# Mutating an antibody Fv against a bacterial HPr protein

The target was a bacterial HPr family phosphocarrier protein.

Target sequence: MKTYMLDLNSIDRVKGFVSAIEKFDGYFDIATGRYVVDAKSIMGIFSMDLNRKIEFRILETNAQISEVEAAIAPYLA

Starting Fv, numbered sequentially along the heavy (H:) and light (L:) chains: VH: QVQLQESGPGLVKPSETLSLTCAVSGYPVSYIKALGWIRQPPGKGLEWIGSIDDSGSTYYNPSLKSRVTISVDTSKNQFSLKLSSVTAADTAVYYCAGAYGKTSPPDNWGQGTLVTVSS VL: QSVLTQPPSVSAAPGQKVTISCSGSSSLMGKHKISWYQQLPGTAPKKLIYDDNKRPSGIPDRFSGSKSGTSATLGITGLQTGDEADYYCGTVDSSKNVVFGGGTKLEIK

This is the structural model for those sequences.
Amino acid sequence: MKTYMLDLNSIDRVKGFVSAIEKFDGYFDIATGRYVVDAKSIMGIFSMDLNRKIEFRILETNAQISEVEAAIAPYLA
Amino acid sequence: QVQLQESGPGLVKPSETLSLTCAVSGYPVSYIKALGWIRQPPGKGLEWIGSIDDSGSTYYNPSLKSRVTISVDTSKNQFSLKLSSVTAADTAVYYCAGAYGKTSPPDNWGQGTLVTVSS
Amino acid sequence: QSVLTQPPSVSAAPGQKVTISCSGSSSLMGKHKISWYQQLPGTAPKKLIYDDNKRPSGIPDRFSGSKSGTSATLGITGLQTGDEADYYCGTVDSSKNVVFGGGTKLEIK
């Protein structure tokens, strides 16, 4: 499992992030503490406290990790 | 890691219903894009039984469709298979599986459980 | 309805290359991506190839996939005794049915 800290402090950043990961097949989530949402659910992400520490987690994927990392790089904290 | 684990009786009598549960750990079952059951008779190939997607739509192998029910229990993070009116031809190793994408054939598989149909 | 056809067996010596074919209708093969699975004795299938020719992370590059016309091919180079297994092609058709080929037993002699 790979974990990344995100900065999703605007509507545009949330939309951009979800769009960036939509093309990858895998199990992905966004977490703050114990609260977890599907990383591809824009409504789920907006239900979180986006001012807290936000973790993007790659649990499983067929994609090369470097490709996912490149796609999310603009949204890293 | 995300893990799938089959459970259920290993022996089922003819004409009864085969009932299996797949426990999912490490990821919410409701986030998995397609959940499926596949079986493999001893010494034979893989046969897809059916799937349920994240919208709740079900898809069943036409050769089995009248006998198959797949359902999800999000509160237990599980999904299940019921196969009715079993015969010896239904003896197989049964796998549960998850797909990483909506049009992906199975990606992550349980270990499989042998179900024998015998009097 | 949808069918994928594979040879029942292939064999080769250690260190050699082998190919395993998978054929289907032109509509199935033209509209849908092929995956390949390895099933070692007594274990669940493991995906080796997705989207016709891509390797999941952790799959060595001696495994390759291609698709042309109505046929898909799994290639394995540098054969090792641990490659002795059953190999399946698989896809999802237009009706969302999962379709597997009949499987190919690879023997290493």
């Amino acid at each position: 499992m790979k974990t990344y800290m995100l900065d999703l402090n605007s509507i545009d950043r949330v939309k951009g992030f979800v769009s960036a990961i939509e093309k990858f097949d895998g199990y992905f989530d966004i977490a703050t503490g114990r609260y977890v949402v599907d990383a591809k659910s824009i409504m789920g992400i907006f239900s979180m406290d986006l001012n807290r520490k936000i973790e993007f987690r790659i649990l499983e994927t067929n994609a090369q990790i470097s490709e996912v990392e490149a796609a999310i790089a603009p949204y890293l904290a | 890691q995300v893990q799938l684990q089959e459970s259920g009786p290993g022996l089922v009598k003819p004409s009864e219903t085969l009932s299996l549960t797949c426990a999912v750990s490490g990821y919410p079952v409701s986030y998995i894009k397609a959940l499926g059951w596949i079986r493999q008779p001893p010494g034979k190939g893989l046969e897809w039984i059916g799937s349920i997607d994240d919208s709740g739509s079900t898809y069943y192998n036409p050769s089995l469709k009248s006998r198959v029910t797949i359902s999800v229990d999000t509160s237990k993070n599980q999904f299940s298979l019921k196969l009715s009116s079993v015969t010896a031809a239904d003896t197989a190793v049964y796998y549960c599986a998850g797909a990483y994408g909506k049009t992906s054939p199975p990606d992550n598989w349980g270990q499989g459980t042998l179900v024998t149909v015998s009097s | 309805q949808s069918v994928l056809t594979q040879p029942p067996s292939v064999s080769a010596a250690p260190g050699q290359k082998v190919t395993i074919s998978c054929s289907g209708s032109s509509s199935l093969m033209g509209k849908h991506k092929i995956s390949w699975y390895q099933q070692l004795p007594g274990t669940a299938p493991k995906k080796l190839i997705y989207d016709d020719n891509k390797r999941p992370s952790g799959i060595p590059d001696r495994f390759s996939g291609s698709k042309s016309g109505t046929s898909a091919t799994l290639g394995i180079t540098g054969l090792q005794t641990g490659d002795e297994a059953d190999y399946y092609c698989g896809t999802v058709d237009s009706s969302k049915n999962v379709v597997f080929g009949g499987g190919t037993k690879l023997e290493i002699k």

All structures and changes in binding were computed, not measured.

## Round 1: H:Ile32Val and H:Asp107Ala

H:Ile32Val with H:Asp107Ala brought a large predicted loss in binding against the baseline, initially the starting design. H:Ile32, in CDR-H1, had rested against target Tyr27, while H:Asp107, in CDR-H3, hydrogen-bonded to target Asn62. Valine has less reach and alanine cannot make that bond, so either could have been responsible. The variant had no reliable pose.

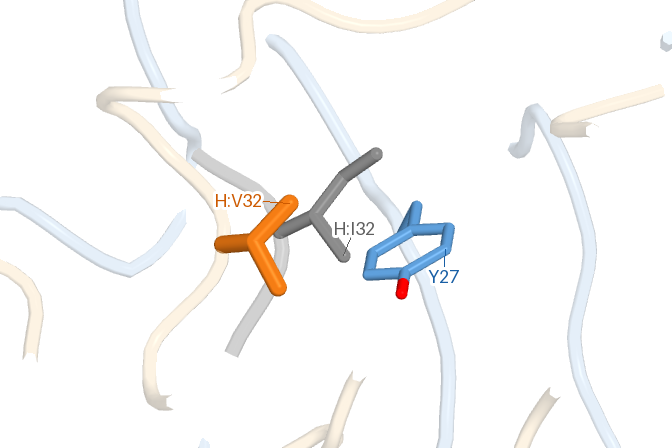
H:Ile32Val beside target Tyr27, with the old side chain gray, the new one orange and the target blue. Each close-up shows one of several predicted models, with close polar atoms joined by dashes; the discussion ignores those that don't recur across predictions.

## Round 2: H:Tyr31Phe

With H:Tyr31Phe, the binder was expected to bind far less tightly. This CDR-H1 tyrosine had hydrogen-bonded to the backbone of target Val36 and lain against Val37 and Asp38. Phenylalanine keeps the ring without the hydroxyl. That bond may have mattered in this particular background, but no dependable complex emerged to check.

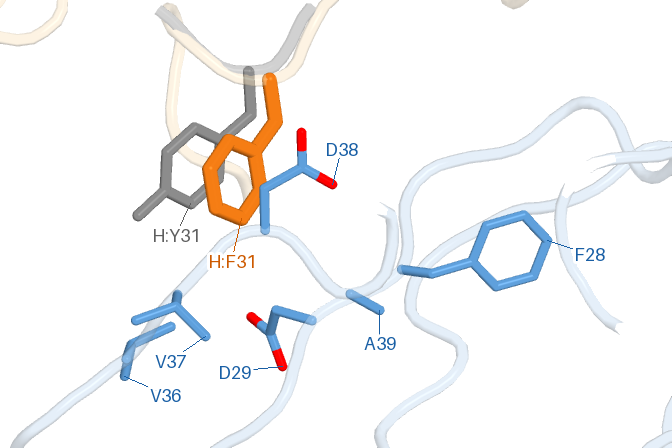
H:Tyr31Phe overlaid on the baseline pose near target Val36, Val37 and Asp38.

## Round 3: H:Tyr31Ser and L:Tyr50Gly

The binder carrying H:Tyr31Ser and L:Tyr50Gly was predicted to fall far below the baseline. L:Tyr50, a framework residue, had contacted target Asn62 and hydrogen-bonded to its backbone. Removing two rings probably stripped contact surface from both ends of the site, although the variant's placement was too uncertain to tell.

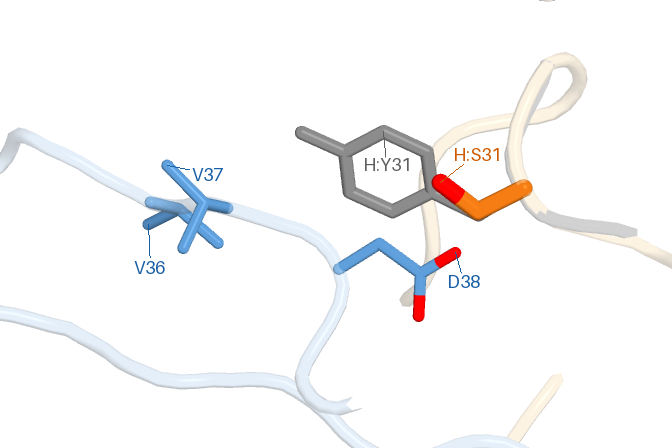
H:Tyr31Ser overlaid on the baseline pose near target Val36, Val37 and Asp38.

## Round 4: H:Tyr31Asn and H:Tyr100Phe

Together, H:Tyr31Asn and H:Tyr100Phe decreased predicted affinity. H:Asn31 only grazed target Val37 and Asp38, with no bond to Val36. In CDR-H3, H:Phe100 still covered target Asp25 to Tyr27 and Glu60 to Asn62, but lost the tyrosine's hydrogen bond to Glu60 and its backbone bond to Gly26. Backbone bonds from H:Val2 to target Glu60 and L:Arg55 to target Gln64 also disappeared. The loss could not be assigned to one mutation.

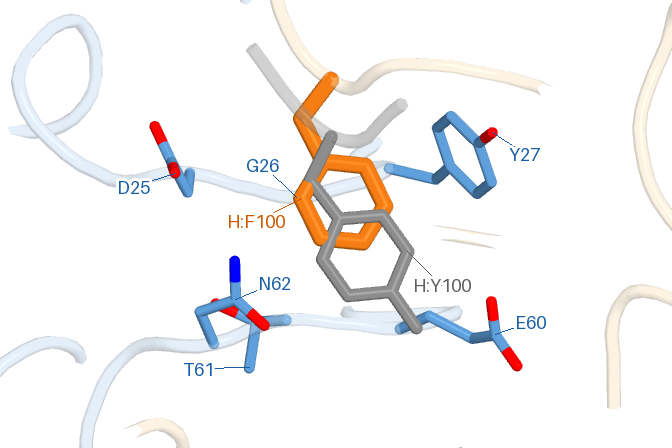
H:Tyr100Phe among target Asp25 to Tyr27 and Glu60 to Asn62.

## Round 5: H:Tyr31Phe, H:Ala99Ser and H:Tyr100Phe

H:Tyr31Phe, H:Ala99Ser and H:Tyr100Phe produced a predicted gain and became the baseline. H:Phe31 lay across target Val36, Val37 and Asp38, a suitable place for a nonpolar ring. H:Phe100 kept the tyrosine's neighbors without its hydrogen bonds, and H:Ser99, like alanine, hardly reached target Tyr27. The L:Arg55 bond to target Gln64 was lost.

These contacts did not explain the gain. Since H:Tyr31Phe alone had fared badly, its effect evidently depended on the accompanying mutations.

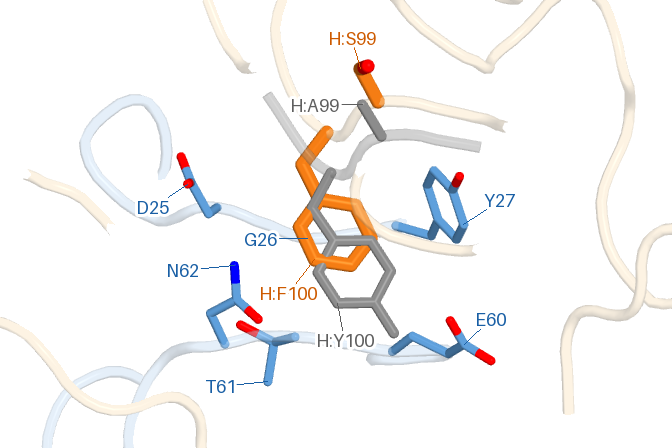
H:Tyr100Phe and H:Ala99Ser near target Gly26, Tyr27 and Glu60.

## Round 6: H:Phe100Glu

With H:Phe100Glu, the binder was expected to bind much more weakly, and no credible pose was found. The mutation replaced a broad ring with a negative charge beside target Asp25 and Glu60. Lost packing and repulsion were both plausible causes.

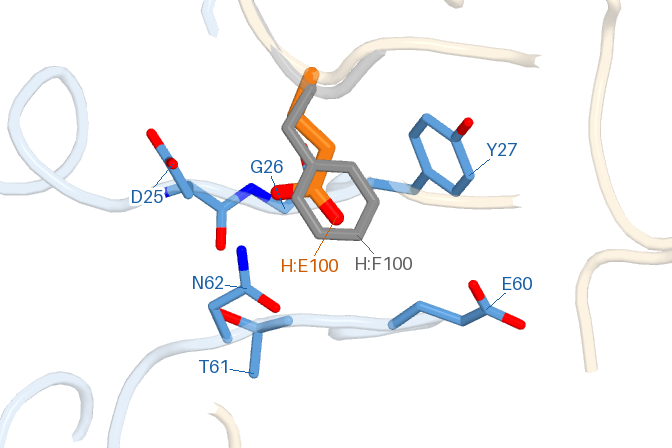
H:Phe100Glu overlaid on the baseline pose near target Asp25, Tyr27 and Glu60.

## Round 7: H:Ser99Val

The binder carrying H:Ser99Val underperformed the baseline in predicted binding. Where serine had only brushed target Tyr27, valine's backbone formed a hydrogen bond to it, but H:Asn108 lost its own bond to that residue. The branched side chain may have shifted CDR-H3 unfavorably.

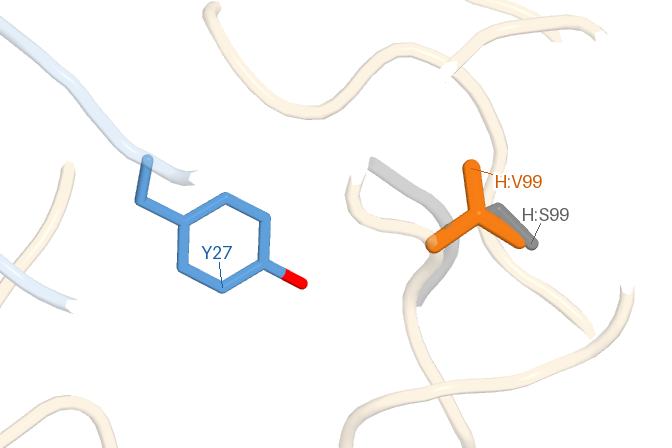
H:Ser99Val beside target Tyr27.

## Round 8: H:Ser99Ala and H:Asn108Lys

H:Ser99Ala and H:Asn108Lys increased predicted affinity, and both were carried forward. The restored alanine remained marginal to the interface. At H:108, in CDR-H3, lysine gave up asparagine's hydrogen bond to target Tyr27 but kept contact with it and added a salt bridge to target Glu60. H:Phe100 also regained the backbone bond to target Gly26. A long, positive side chain suited this aromatic and acidic pair and was the likelier contributor, though it was not tested alone.

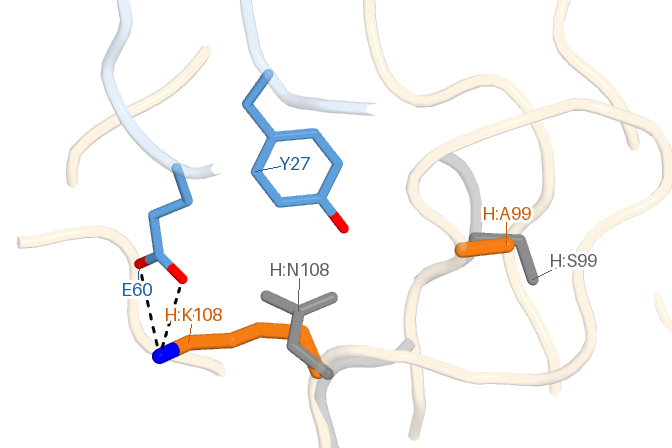
H:Asn108Lys and H:Ser99Ala near target Tyr27 and Glu60.

## Round 9: L:Tyr50Thr

L:Tyr50Thr gave a predicted gain in binding and joined the baseline. By this stage the tyrosine simply rested against target Asn62, and threonine did the same, while a backbone bond between L:Ser57 and that residue vanished. The ring was therefore dispensable, but the contacts offered no clear reason for the improvement.

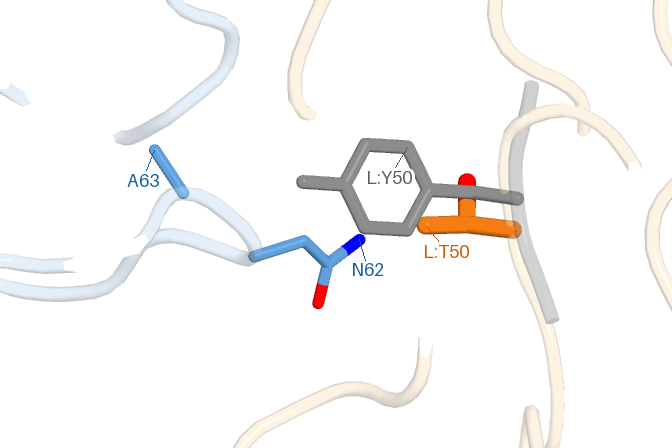
L:Tyr50Thr near target Asn62 and Ala63.

## Round 10: H:Phe100Pro

With H:Phe100Pro, binding was expected to be far weaker, and the complex could not be modelled reliably. Proline lacks a backbone NH, restricts the loop and has no aromatic face. It could have disrupted both the backbone pairing with target Gly26 and the surrounding packing.

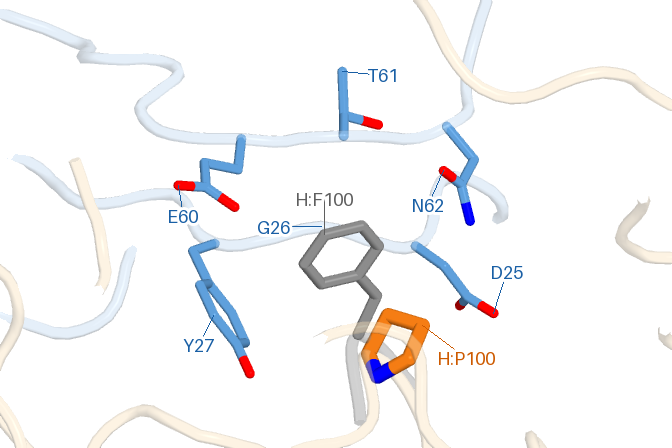
H:Phe100Pro overlaid on the baseline pose near target Gly26, Tyr27 and Glu60.

## Round 11: H:Phe100His and H:Gly101Ser

The binder carrying H:Phe100His and H:Gly101Ser was predicted to trail the baseline by a wide margin, with no trustworthy pose. Histidine's smaller, more polar ring may have covered the surface around target Tyr27 poorly. H:Gly101 had scarcely met target Asp25, but replacing it could have constrained the loop.

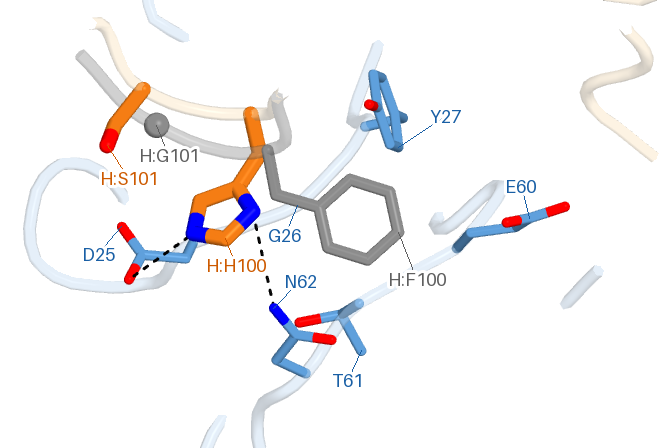
H:Phe100His and H:Gly101Ser near target Asp25, Gly26 and Tyr27.

## Round 12: H:Phe31Met, H:Lys33Phe and L:Pro56Gly

H:Phe31Met, H:Lys33Phe and L:Pro56Gly sharply decreased predicted affinity. They removed a ring lying against target Asp29 and Val36 to Asp38, a CDR-H1 salt bridge to target Asp38, and a rigid CDR-L2 residue touching target Asn62. The resulting pose was uncertain, and the three effects could not be separated.

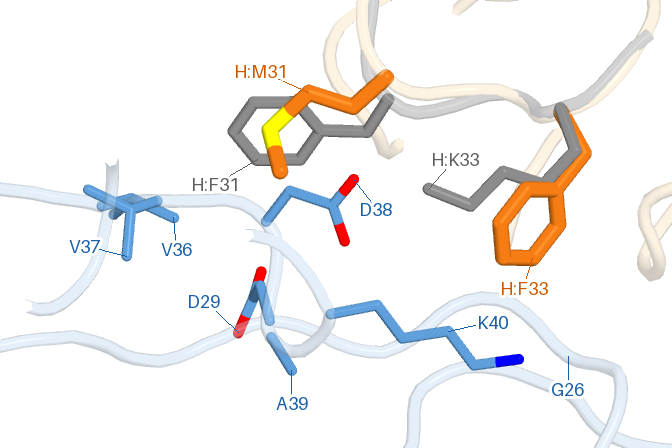
H:Phe31Met and H:Lys33Phe overlaid on the baseline pose near target Asp29, Val36 and Asp38.

## Round 13: H:Phe100Leu and H:Lys108Ile

H:Phe100Leu with H:Lys108Ile led to a large predicted loss, without a dependable structure. Leucine lacks the flat face that had spanned target Asp25 to Tyr27 and Glu60 to Asn62, and isoleucine cannot form a salt bridge with Glu60. Hydrophobicity alone apparently did not satisfy this pair of positions.

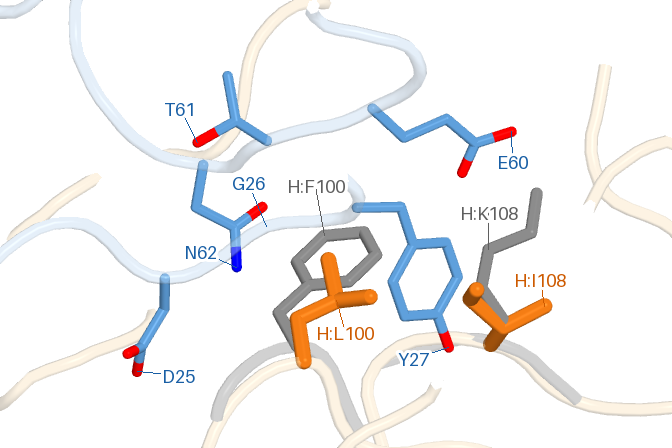
H:Phe100Leu and H:Lys108Ile overlaid on the baseline pose near target Tyr27 and Glu60.

## Round 14: H:Tyr27Val, H:Phe31Ile and H:Phe100Tyr

With H:Tyr27Val, H:Phe31Ile and H:Phe100Tyr, the binder was expected to bind far less tightly and could not be placed with confidence. H:Tyr27, in CDR-H1, had contacted target Tyr27, Phe28 and Leu59 and hydrogen-bonded to the Phe28 backbone. Valine offers neither that reach nor a hydroxyl. Because the starting design had accommodated H:Tyr100, the two missing CDR-H1 rings were the likelier cause.

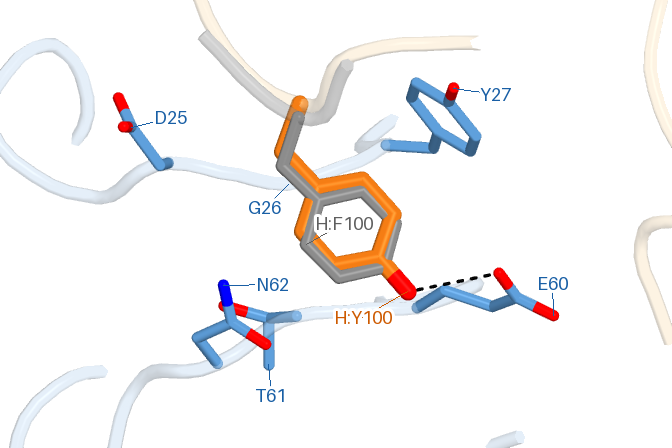
H:Phe100Tyr near target Gly26, Tyr27 and Glu60.

## Round 15: H:Lys33Phe

The binder carrying H:Lys33Phe fell far short of the baseline in predicted binding. The salt bridge to target Asp38 gave way to contact with target Lys40. H:Phe31 lost touch with target Asp29, as did H:Lys108 with target Tyr27. Regaining the L:Arg55 bond to target Gln64 and separating H:Asp54 from the like-charged target Asp38 did not compensate, suggesting that the lysine anchored this side of the interface.

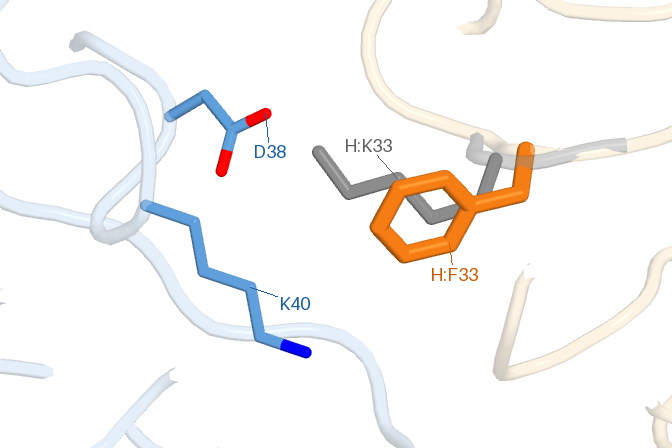
H:Lys33Phe near target Asp38 and Lys40.

## What this target wants from a binder

The best design came from round 9 and carried H:Tyr31Phe, H:Tyr100Phe, H:Asn108Lys and L:Tyr50Thr. It was predicted to bind far better than the start, with a confidently modelled interface.

Final sequence: VH: QVQLQESGPGLVKPSETLSLTCAVSGYPVSFIKALGWIRQPPGKGLEWIGSIDDSGSTYYNPSLKSRVTISVDTSKNQFSLKLSSVTAADTAVYYCAGAFGKTSPPDKWGQGTLVTVSS VL: QSVLTQPPSVSAAPGQKVTISCSGSSSLMGKHKISWYQQLPGTAPKKLITDDNKRPSGIPDRFSGSKSGTSATLGITGLQTGDEADYYCGTVDSSKNVVFGGGTKLEIK

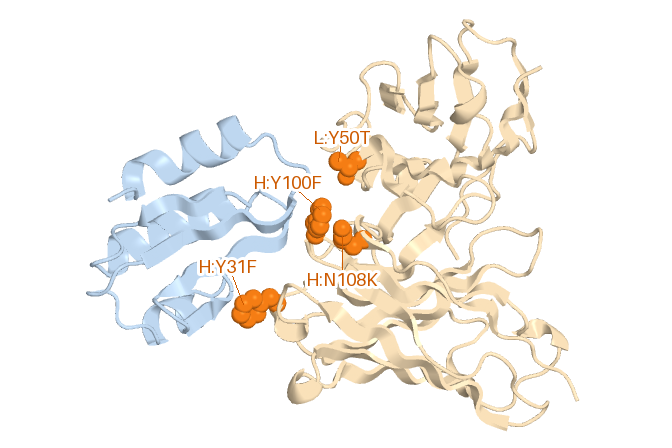
The final complex, with the target pale blue, the binder pale orange and side chains differing from the start as orange spheres.

The predictions favored aromatic rings over the target's strands, flanked by positive charges. H:Phe100 spanned target Asp25 to Tyr27 and Glu60 to Asn62, H:Phe31 covered target Asp29 and Val36 to Asp38, and H:Tyr27 met target Tyr27, Phe28 and Leu59. Phenylalanine at H:31 was favored only alongside H:Phe100. Lysines at H:33 and H:108 paired with target Asp38 and Glu60, with the evidence more direct for H:33.

Around this core, the predictions favored alanine or serine at H:99 and threonine at L:50. H:Ile32, H:Asp107 and L:Pro56 seemed worth keeping, though they were changed only in combinations. The changes to avoid were glutamate or proline at H:100, valine at H:99, nonpolar replacements for the two lysines, and loss of the CDR-H1 rings.